The binder covers a surface of Ten1 made mostly of β-strands and bordered by loops, where polar and hydrophobic side chains lie close together. The target is this subunit of the CST complex from Xylaria, and the binder is a nanobody (VHH). All structures and effects described here come from computer prediction, and none has been measured.

Target sequence: MSNGPLPSERTLLSALCKKQIGDKVRFLGCVTDYSTHSGQITLKHRCPKEDGDIEALVDVNLLLKSLKSEQTDLGQWIHVIGYITFLNRTSSSSKITPRVGVQALVLWIARDLDLGTYEKSMLADAN

Starting nanobody: QVQLQESGGGLVQPGGSLRLSCAASGTIFRYVGLGWYRQAPGKERELVASIITDRITQYAESVEGRFTISRDNVKNTLYLQMNSLKPEDTAMYYCRDFADDSWGQGTQVTVSS

Backbone model:
């Protein structure tokens, strides 16, 4: 069991589409866009051997007072803990990239990140 | 995608109450996290309240204890009950699902003596 009564589930970003709305998740992603207009950060993490390409749209509007500019820089790797707010899994054969919404509760920079080690750890835990 | 329309704004005295409504077209209401946002003149838009499930709600510190977000899945309507209104609550209020990149016209709330 993880930490405390309502723990976040450590989840690969690519697997967020398999969660349910309201699930509390913890995942890692790379900033590919930040919209100050909407207060949303777009995160991606294409794990090797995973099918498809999904985006996490992370709402940070509750965190704006504490958000630092380096946390939203394009190319930055950040950890997010938050609740799944929407799942956009269905598409009628369109080329629309699946998107999963997350309302962020906590966000921090992944310092000293080794993606290979992270990915191996996450895939081993999924077994 | 859900189409959302705000209503219920108006002029009210400090300490008063208003209930904002957000009517949704379609039937996917239960599968989408929803939020109320507001924007005062010269300020950035901020999230006021969100409801992800009937049991998971979040509020901005400035409105906690005074505002209540709720939804009625039979009427496909999102509500914001606003009590103990203050002049700093004056703003244009918008409802929005978290998947939507666009903003509607909103509904104006004005709190003045």
């Amino acid at each position: 069991m993880s930490n405390g009564p309502l723990p976040s589930e450590r989840t690969l970003l690519s697997a967020l589409c398999k969660k349910q709305i309201g699930d509390k998740v913890r995942f890692l992603g790379c900033v590919t866009d930040y919209s100050t207009h909407s207060g949303q950060i777009t995160l991606k993490h294409r794990c090797p051997k995973e099918d498809g390409d999904i985006e996490a749209l992370v709402d940070v509007n509750l965190l704006l007072k504490s958000l630092k500019s380096e946390q939203t820089d394009l190319g930055q790797w950040i950890h997010v803990i938050g609740y799944i707010t929407f799942l956009n899994r269905t598409s009628s054969s369109s080329k629309i990239t699946p998107r999963v919404g997350v309302q962020a509760l906590v966000l921090w920079i992944a310092r000293d990140l080794d993606l290979g080690t992270y990915e191996k750890s996450m895939l081993a835990d999924a077994n | 995608q859900v189409q959302l329309q705000e209503s219920g704004g108006g002029l009210v005295q400090p300490g008063g109450s208003l209930r904002l409504s957000c009517a949704a077209s379609g039937t996917i209401f239960r599968y989408v996290g929803l939020g109320w946002y507001r924007q005062a003149p010269g300020k950035e838009r901020e999230l006021v309240a969100s409801i992800i499930t009937d049991r998971i709600t979040q509020y901005a510190e400035s409105v906690e204890g005074r505002f209540t977000i709720s939804r009625d899945n039979v009427k496909n309507t999102l509500y914001l009950q606003m009590n103990s209104l203050k002049p700093e609550d004056t703003a244009m209020y918008y409802c929005r699902d978290f998947a939507d990149d666009s903003w509607g016209q909103g509904t104006q709330v004005t709190v003045s003596s």

Residues are numbered sequentially along each chain, without an antibody numbering scheme. Each mutant is made from, and compared with, the best design so far, called the parent.

## Mutant 1: position 101

Predicted affinity after changing aspartate 101 to leucine, in CDR3, stands above that of the starting nanobody. The starting design has no reliable placement on Ten1, whereas the mutant settles with Leu101 against the target's Gln40. A longer, uncharged side chain probably lies more easily on this strand than a carboxylate, which is costly to strip of water. This mutant becomes the parent.

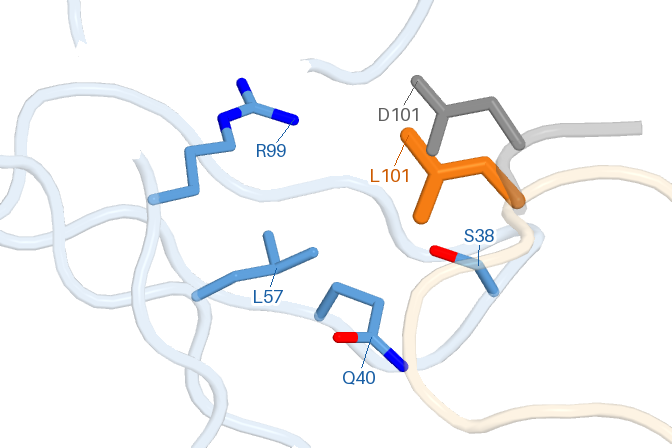
Aspartate 101 to leucine near the target's Gln40 and Leu57, with the old side chain gray, the new one orange and target residues blue. Throughout, dashed lines are the polar contacts of just the one model drawn; the description keeps to bonds found in a majority of the models.

## Mutant 2: position 98

With phenylalanine 98 to tryptophan, also in CDR3, engagement with the target likely fades sharply. The parent's Phe98 rests against Asp59, Thr85, Phe86 and Gln103 of Ten1, but the mutant has no dependable pose. The larger indole may not fit among these neighbors.

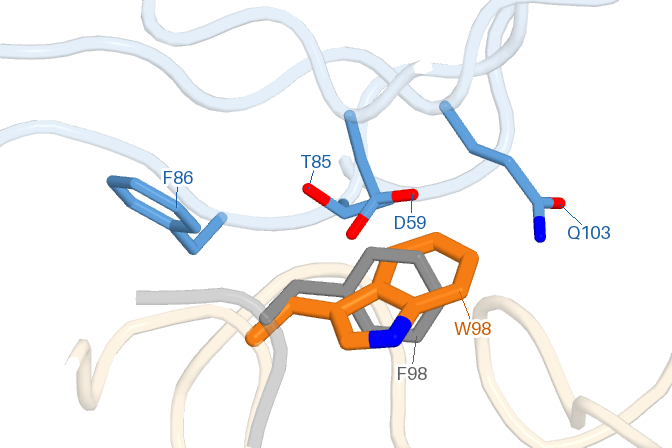
Phenylalanine 98 to tryptophan, laid onto the parent's pose, with the target's Asp59, Thr85, Phe86 and Gln103.

## Mutant 3: position 56

The predicted consequence of isoleucine 56 to tyrosine, in CDR2, is greatly weakened binding. Ile56 lies on the target's Gly22 and Tyr83, and with tyrosine the arrangement of the complex becomes uncertain. Glycine lets a partner come close to the backbone, and such a close approach may suit a compact aliphatic group better than a long, rigid ring.

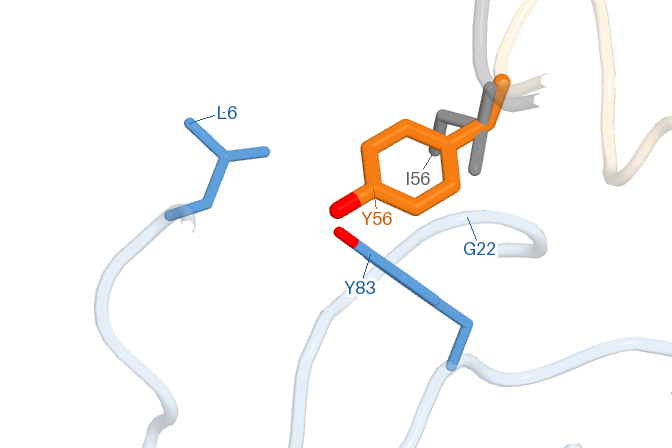
Isoleucine 56 to tyrosine, laid onto the parent's pose, near the target's Gly22 and Tyr83.

## Mutant 4: position 98

The phenylalanine 98 to leucine mutant, set against the parent, is a far weaker binder in the prediction. No trustworthy pose remains. Leucine is hydrophobic but lacks the flat face that phenylalanine offers the target's Thr85, Phe86 and their neighbors, so shape appears to matter here.

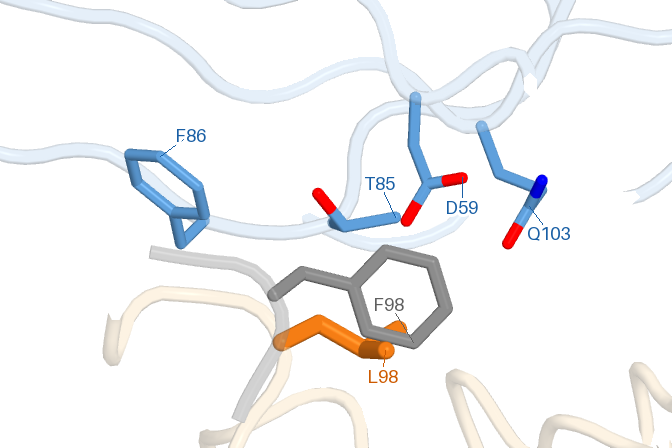
Phenylalanine 98 to leucine, with the target's Asp59, Thr85, Phe86 and Gln103.

## Mutant 5: position 33

The binder bearing glycine 33 to histidine, in CDR1, is expected to engage the target much less tightly than the parent does. Gly33 makes a backbone-to-backbone hydrogen bond with the target's Thr85, while the mutant cannot be placed with confidence. With the main chains so close, there is probably too little room for an imidazole ring.

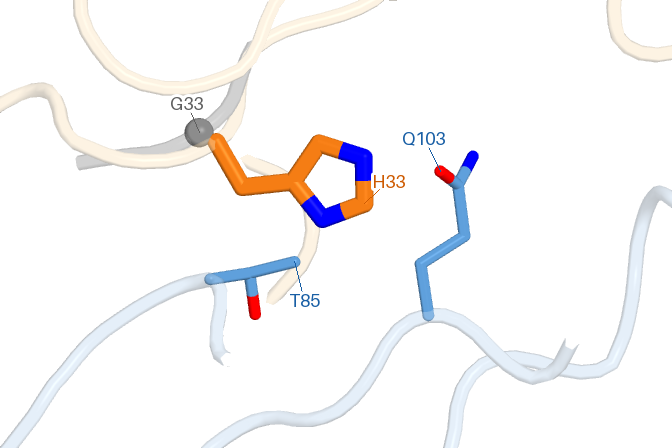
Glycine 33 to histidine, laid onto the parent's pose, beside the target's Thr85 and Gln103.

## Mutant 6: position 52

Computed affinity after isoleucine 52 to threonine, in CDR2, falls far below the parent's. Ile52 nestles against Tyr83, Thr85 and Gln103 of the target, and the mutant loses a well-defined pose. Threonine keeps the β-branch but is shorter and more polar, so it presumably covers this patch poorly.

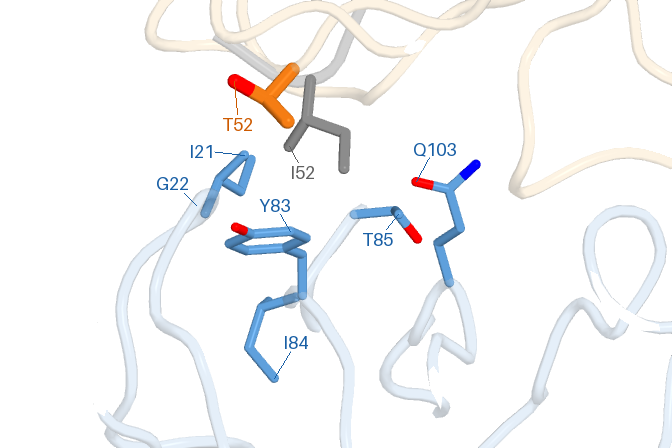
Isoleucine 52 to threonine, laid onto the parent's pose, near the target's Tyr83, Thr85 and Gln103.

## Mutant 7: position 101

With leucine 101 to isoleucine, engagement with the target likely weakens. Leu101 sits firmly on the target's Gln40, whereas Ile101 only brushes His37, Ser38 and Gln40. The binder's Phe98 also loses contact with the target's Asp59, and its Ala99 with the target's Arg89. The side chains are isomers, which suggests that branching next to the backbone unsettles CDR3.

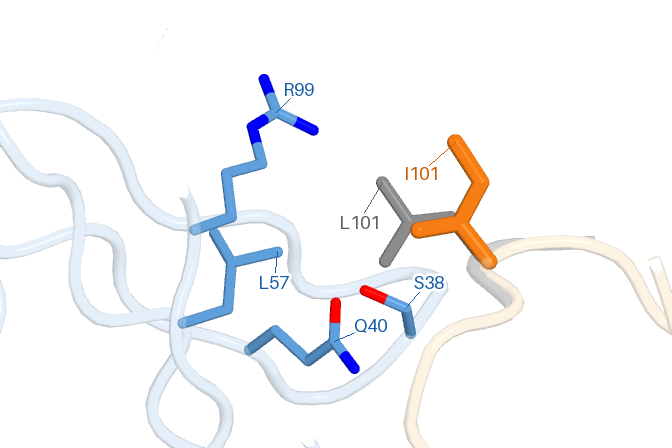
Leucine 101 to isoleucine, near the target's Ser38, Gln40 and Leu57.

## Mutant 8: positions 53 and 98

The modelled consequence of threonine 53 to aspartate together with phenylalanine 98 to tyrosine is much weaker binding. In the parent, Thr53 of CDR2 grazes the target's Ile21 and Gly22, and Phe98 is well packed; the mutant has no convincing placement. A charge beside the hydrophobic Ile21 could be unfavorable, but the effects of the two replacements cannot be separated.

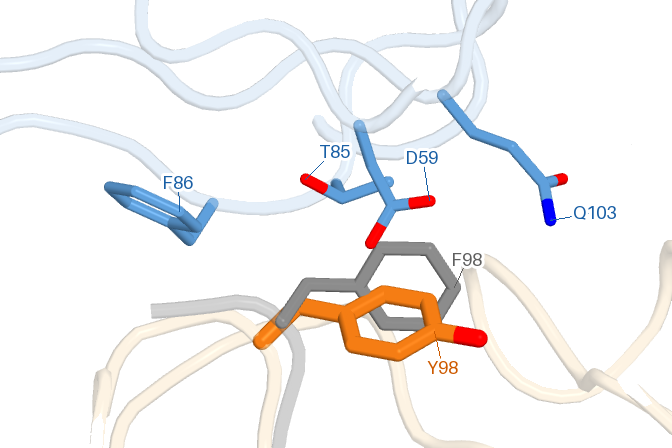
Phenylalanine 98 to tyrosine, laid onto the parent's pose, with the target's Asp59, Thr85, Phe86 and Gln103.

## Mutant 9: position 32

The valine 32 to proline mutant is predicted to be a much poorer binder than the parent. Val32, in CDR1, has only glancing contact with the target's Ile21, Thr85 and Arg89, which hardly explains why the pose becomes unreliable. Valine may instead support the shape of its loop, which proline's constrained backbone could disturb.

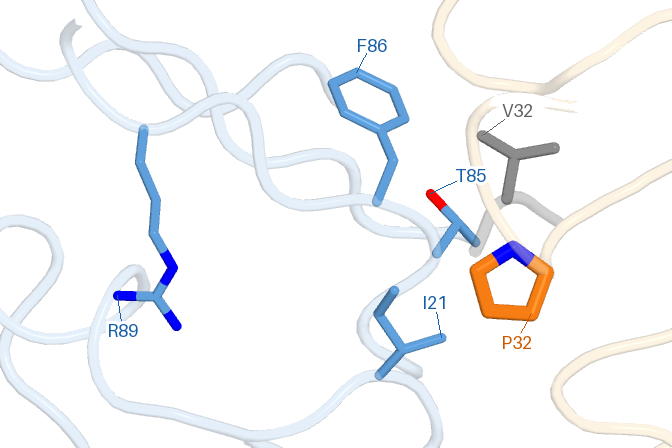
Valine 32 to proline, near the target's Ile21, Thr85, Phe86 and Arg89.

## Mutant 10: positions 98 and 101

The binder bearing both phenylalanine 98 to tyrosine and leucine 101 to isoleucine engages the target far less tightly, by prediction, than the parent does. Neither new side chain can be located reliably on Ten1. Ile101 alone was unfavorable and loosened the binder's Phe98 from the target's Asp59. Adding tyrosine deepens the loss, perhaps because a shifted loop positions its hydroxyl badly.

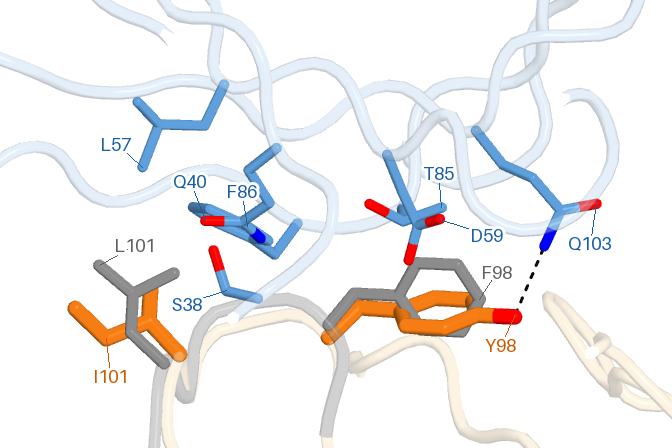
Phenylalanine 98 to tyrosine and leucine 101 to isoleucine, with target residues including Gln40, Asp59, Phe86 and Gln103.

## Mutant 11: position 53

Predicted affinity after threonine 53 to valine stands far below that of the parent. The replacement swaps a hydroxyl for a methyl group, yet no secure pose survives. Threonine's light touch on the target's Ile21 and Gly22 does not account for so large an effect; its hydroxyl may help to organize CDR2.

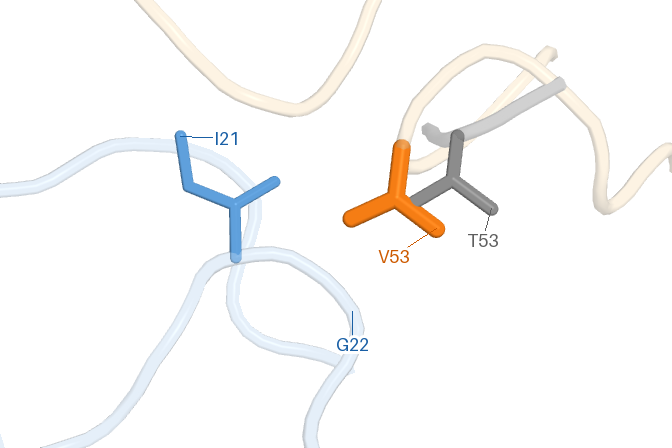
Threonine 53 to valine, laid onto the parent's pose, beside the target's Ile21 and Gly22.

## Mutant 12: positions 50 and 96

With serine 50 to asparagine and arginine 96 to isoleucine, engagement likely drops steeply. In the parent, Ser50 of CDR2 hydrogen-bonds to the target's Gln103, and Arg96 of CDR3 skims the target's Ser38 and Gln40. The mutant's placement is uncertain. Crowding at position 50, loss of the positive charge at 96, or both could be responsible.

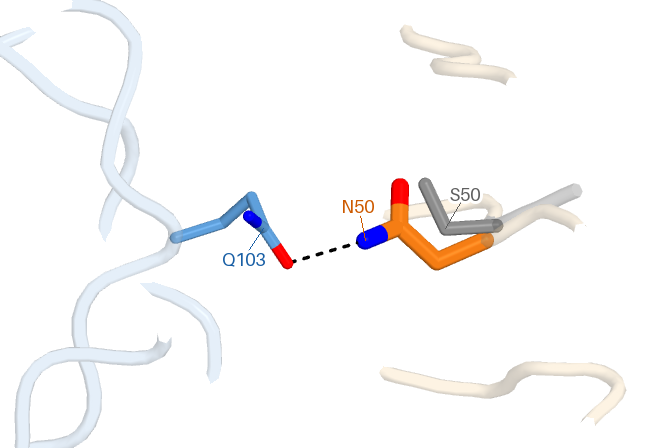
Serine 50 to asparagine, beside the target's Gln103.

## Mutant 13: position 98

The expected consequence of phenylalanine 98 to valine is severely weakened binding. Once more, no credible pose is found. Valine is probably too short to span the target's Asp59, Thr85, Phe86 and Gln103. Taken with leucine and tryptophan, it points to a site suited to a six-membered aromatic ring.

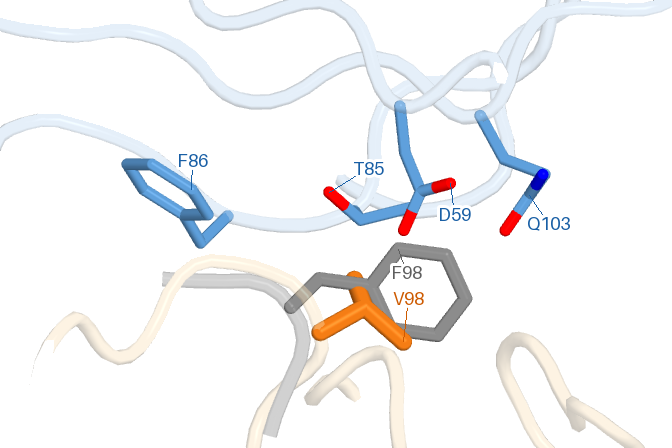
Phenylalanine 98 to valine, with the target's Asp59, Thr85, Phe86 and Gln103.

## Mutant 14: position 52

The isoleucine 52 to glycine mutant is computed to bind far more weakly than the parent. Glycine removes the whole side chain that meets the target's Tyr83, Thr85 and Gln103, and the complex is no longer well defined. As with threonine, the likely cause is lost hydrophobic bulk, here with added backbone flexibility.

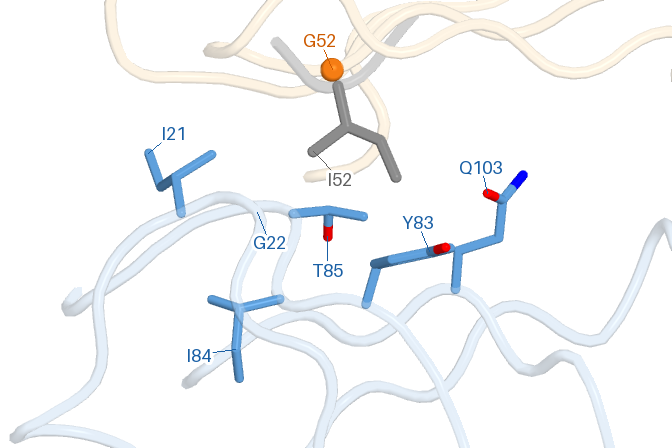
Isoleucine 52 to glycine, laid onto the parent's pose, near the target's Tyr83, Thr85 and Gln103.

## Mutant 15: position 32

The binder bearing valine 32 to alanine is modelled as engaging the target less tightly than the parent does. The decline is smaller than with proline, although the pose is again doubtful. Since Val32 scarcely reaches Ten1, both results fit the idea that its side chain braces CDR1.

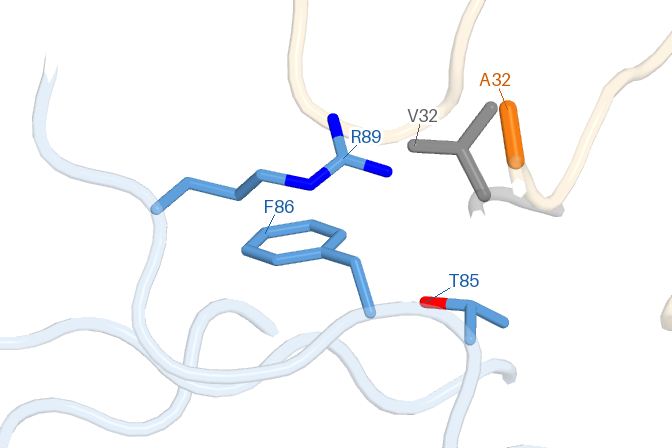
Valine 32 to alanine, near the target's Thr85, Phe86 and Arg89.

## Mutant 16: positions 58 and 98

Predicted affinity after glutamine 58 to leucine together with phenylalanine 98 to tyrosine rises above the parent's. In CDR2, Gln58 lay against the target's Leu62; Leu58 instead meets Tyr83, Gln103 and Leu105, a largely hydrophobic patch. Tyr98 keeps the contacts of phenylalanine and adds a hydrogen bond to the target's Gln103.

Elsewhere, the binder's Leu101 gains contact with the target's Leu57, while the hydrogen bonds from its Gly33 to Thr85 and its Ser50 to Gln103 disappear. Tyr98 fared badly in two other pairings, so its value seems to depend on context, and neither replacement can take sole credit. Both are carried into the new parent.

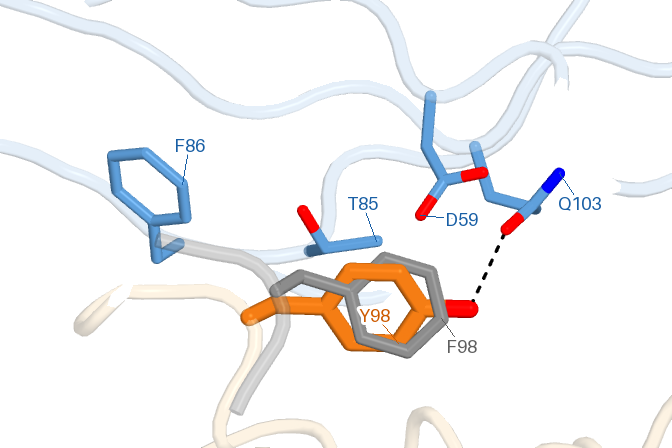
Phenylalanine 98 to tyrosine, with the target's Asp59, Thr85, Phe86 and Gln103.

## Mutant 17: position 33

With glycine 33 to alanine, engagement with the target likely intensifies. In this parent Gly33 only just reaches the target's Thr85, whereas Ala33 packs against it. A methyl group apparently fills a gap too small for the histidine tried earlier. The gain comes despite lost contacts between the binder's Ile52, Leu58 and Tyr98 and the target's Thr85, Gln103 and Phe86, respectively. This mutant becomes the parent.

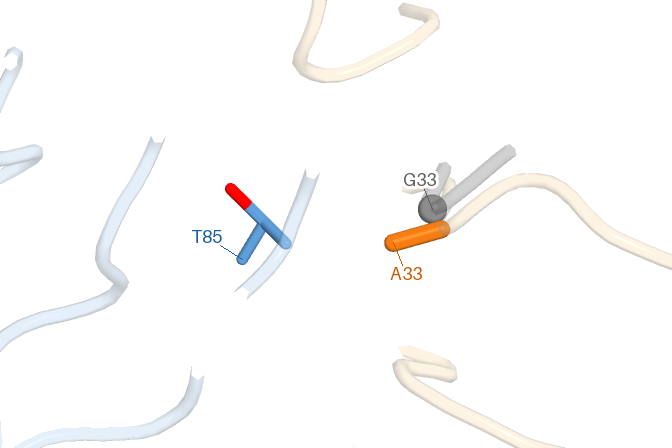
Glycine 33 to alanine, beside the target's Thr85.

## Mutant 18: position 101

The predicted consequence of leucine 101 to glutamine is essentially preserved binding. Gln101 touches the target's Gln40 and Leu57 more lightly than leucine does, and the salt bridge from the binder's Arg96 to the target's Asp59 is lost, so the contacts do not explain the even result. Leucine and glutamine are both uncharged and lack a β-branch, which may matter more than hydrophobicity. The parent keeps Leu101.

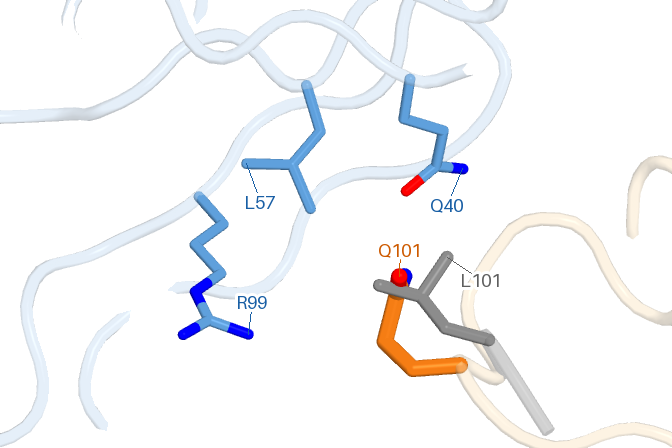
Leucine 101 to glutamine, near the target's Gln40, Leu57 and Arg99.

## What the target asks of a binder

The best design is mutant 17, which carries glycine 33 to alanine, glutamine 58 to leucine, phenylalanine 98 to tyrosine and aspartate 101 to leucine. Its interface is confidently modelled, and its predicted binding is far stronger than that of the starting nanobody.

Final nanobody: QVQLQESGGGLVQPGGSLRLSCAASGTIFRYVALGWYRQAPGKERELVASIITDRITLYAESVEGRFTISRDNVKNTLYLQMNSLKPEDTAMYYCRDYADLSWGQGTQVTVSS

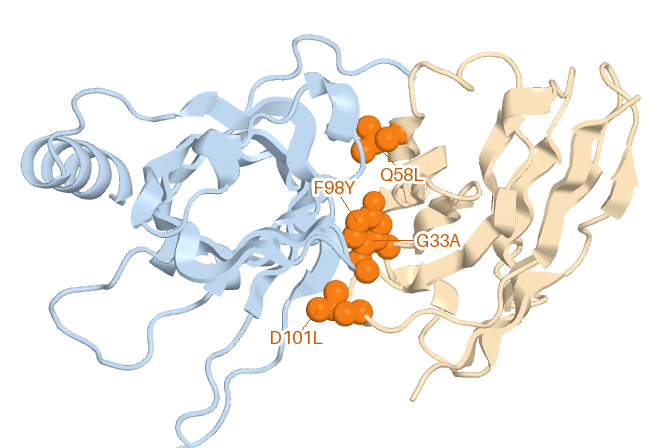
The final complex, with the target pale blue, the binder pale orange and side chains that differ from the start as orange spheres.

In CDR3, the predictions favor a six-membered aromatic ring at position 98, against the target's Asp59, Thr85 and Gln103. Tyrosine adds a hydrogen bond there but is favored only in the designs that also have Leu58. Position 101, over the target's Gln40 and Leu57, suits leucine or glutamine. The binder's Arg96 pairs with the target's Asp59, and its Ala99 rests on Phe86.

In CDR2, they favor aliphatic side chains at 52, 56 and 58, gathered around the target's Tyr83, and threonine at 53 beside its Ile21. In CDR1, they favor valine at 32 and a small alanine at 33 against the target's Thr85. Untested framework residues complete the interface: the binder's Tyr37 and Leu47 hydrogen-bond to the target's Asp59 and Asn61, respectively, and its Trp103 lies on the target's His37.

The predictions argue against bulky rings at binder positions 33 and 56, smaller residues at 52, proline or alanine at 32, and valine at 53. They also disfavor aspartate or isoleucine at 101, and tryptophan, leucine or valine at 98.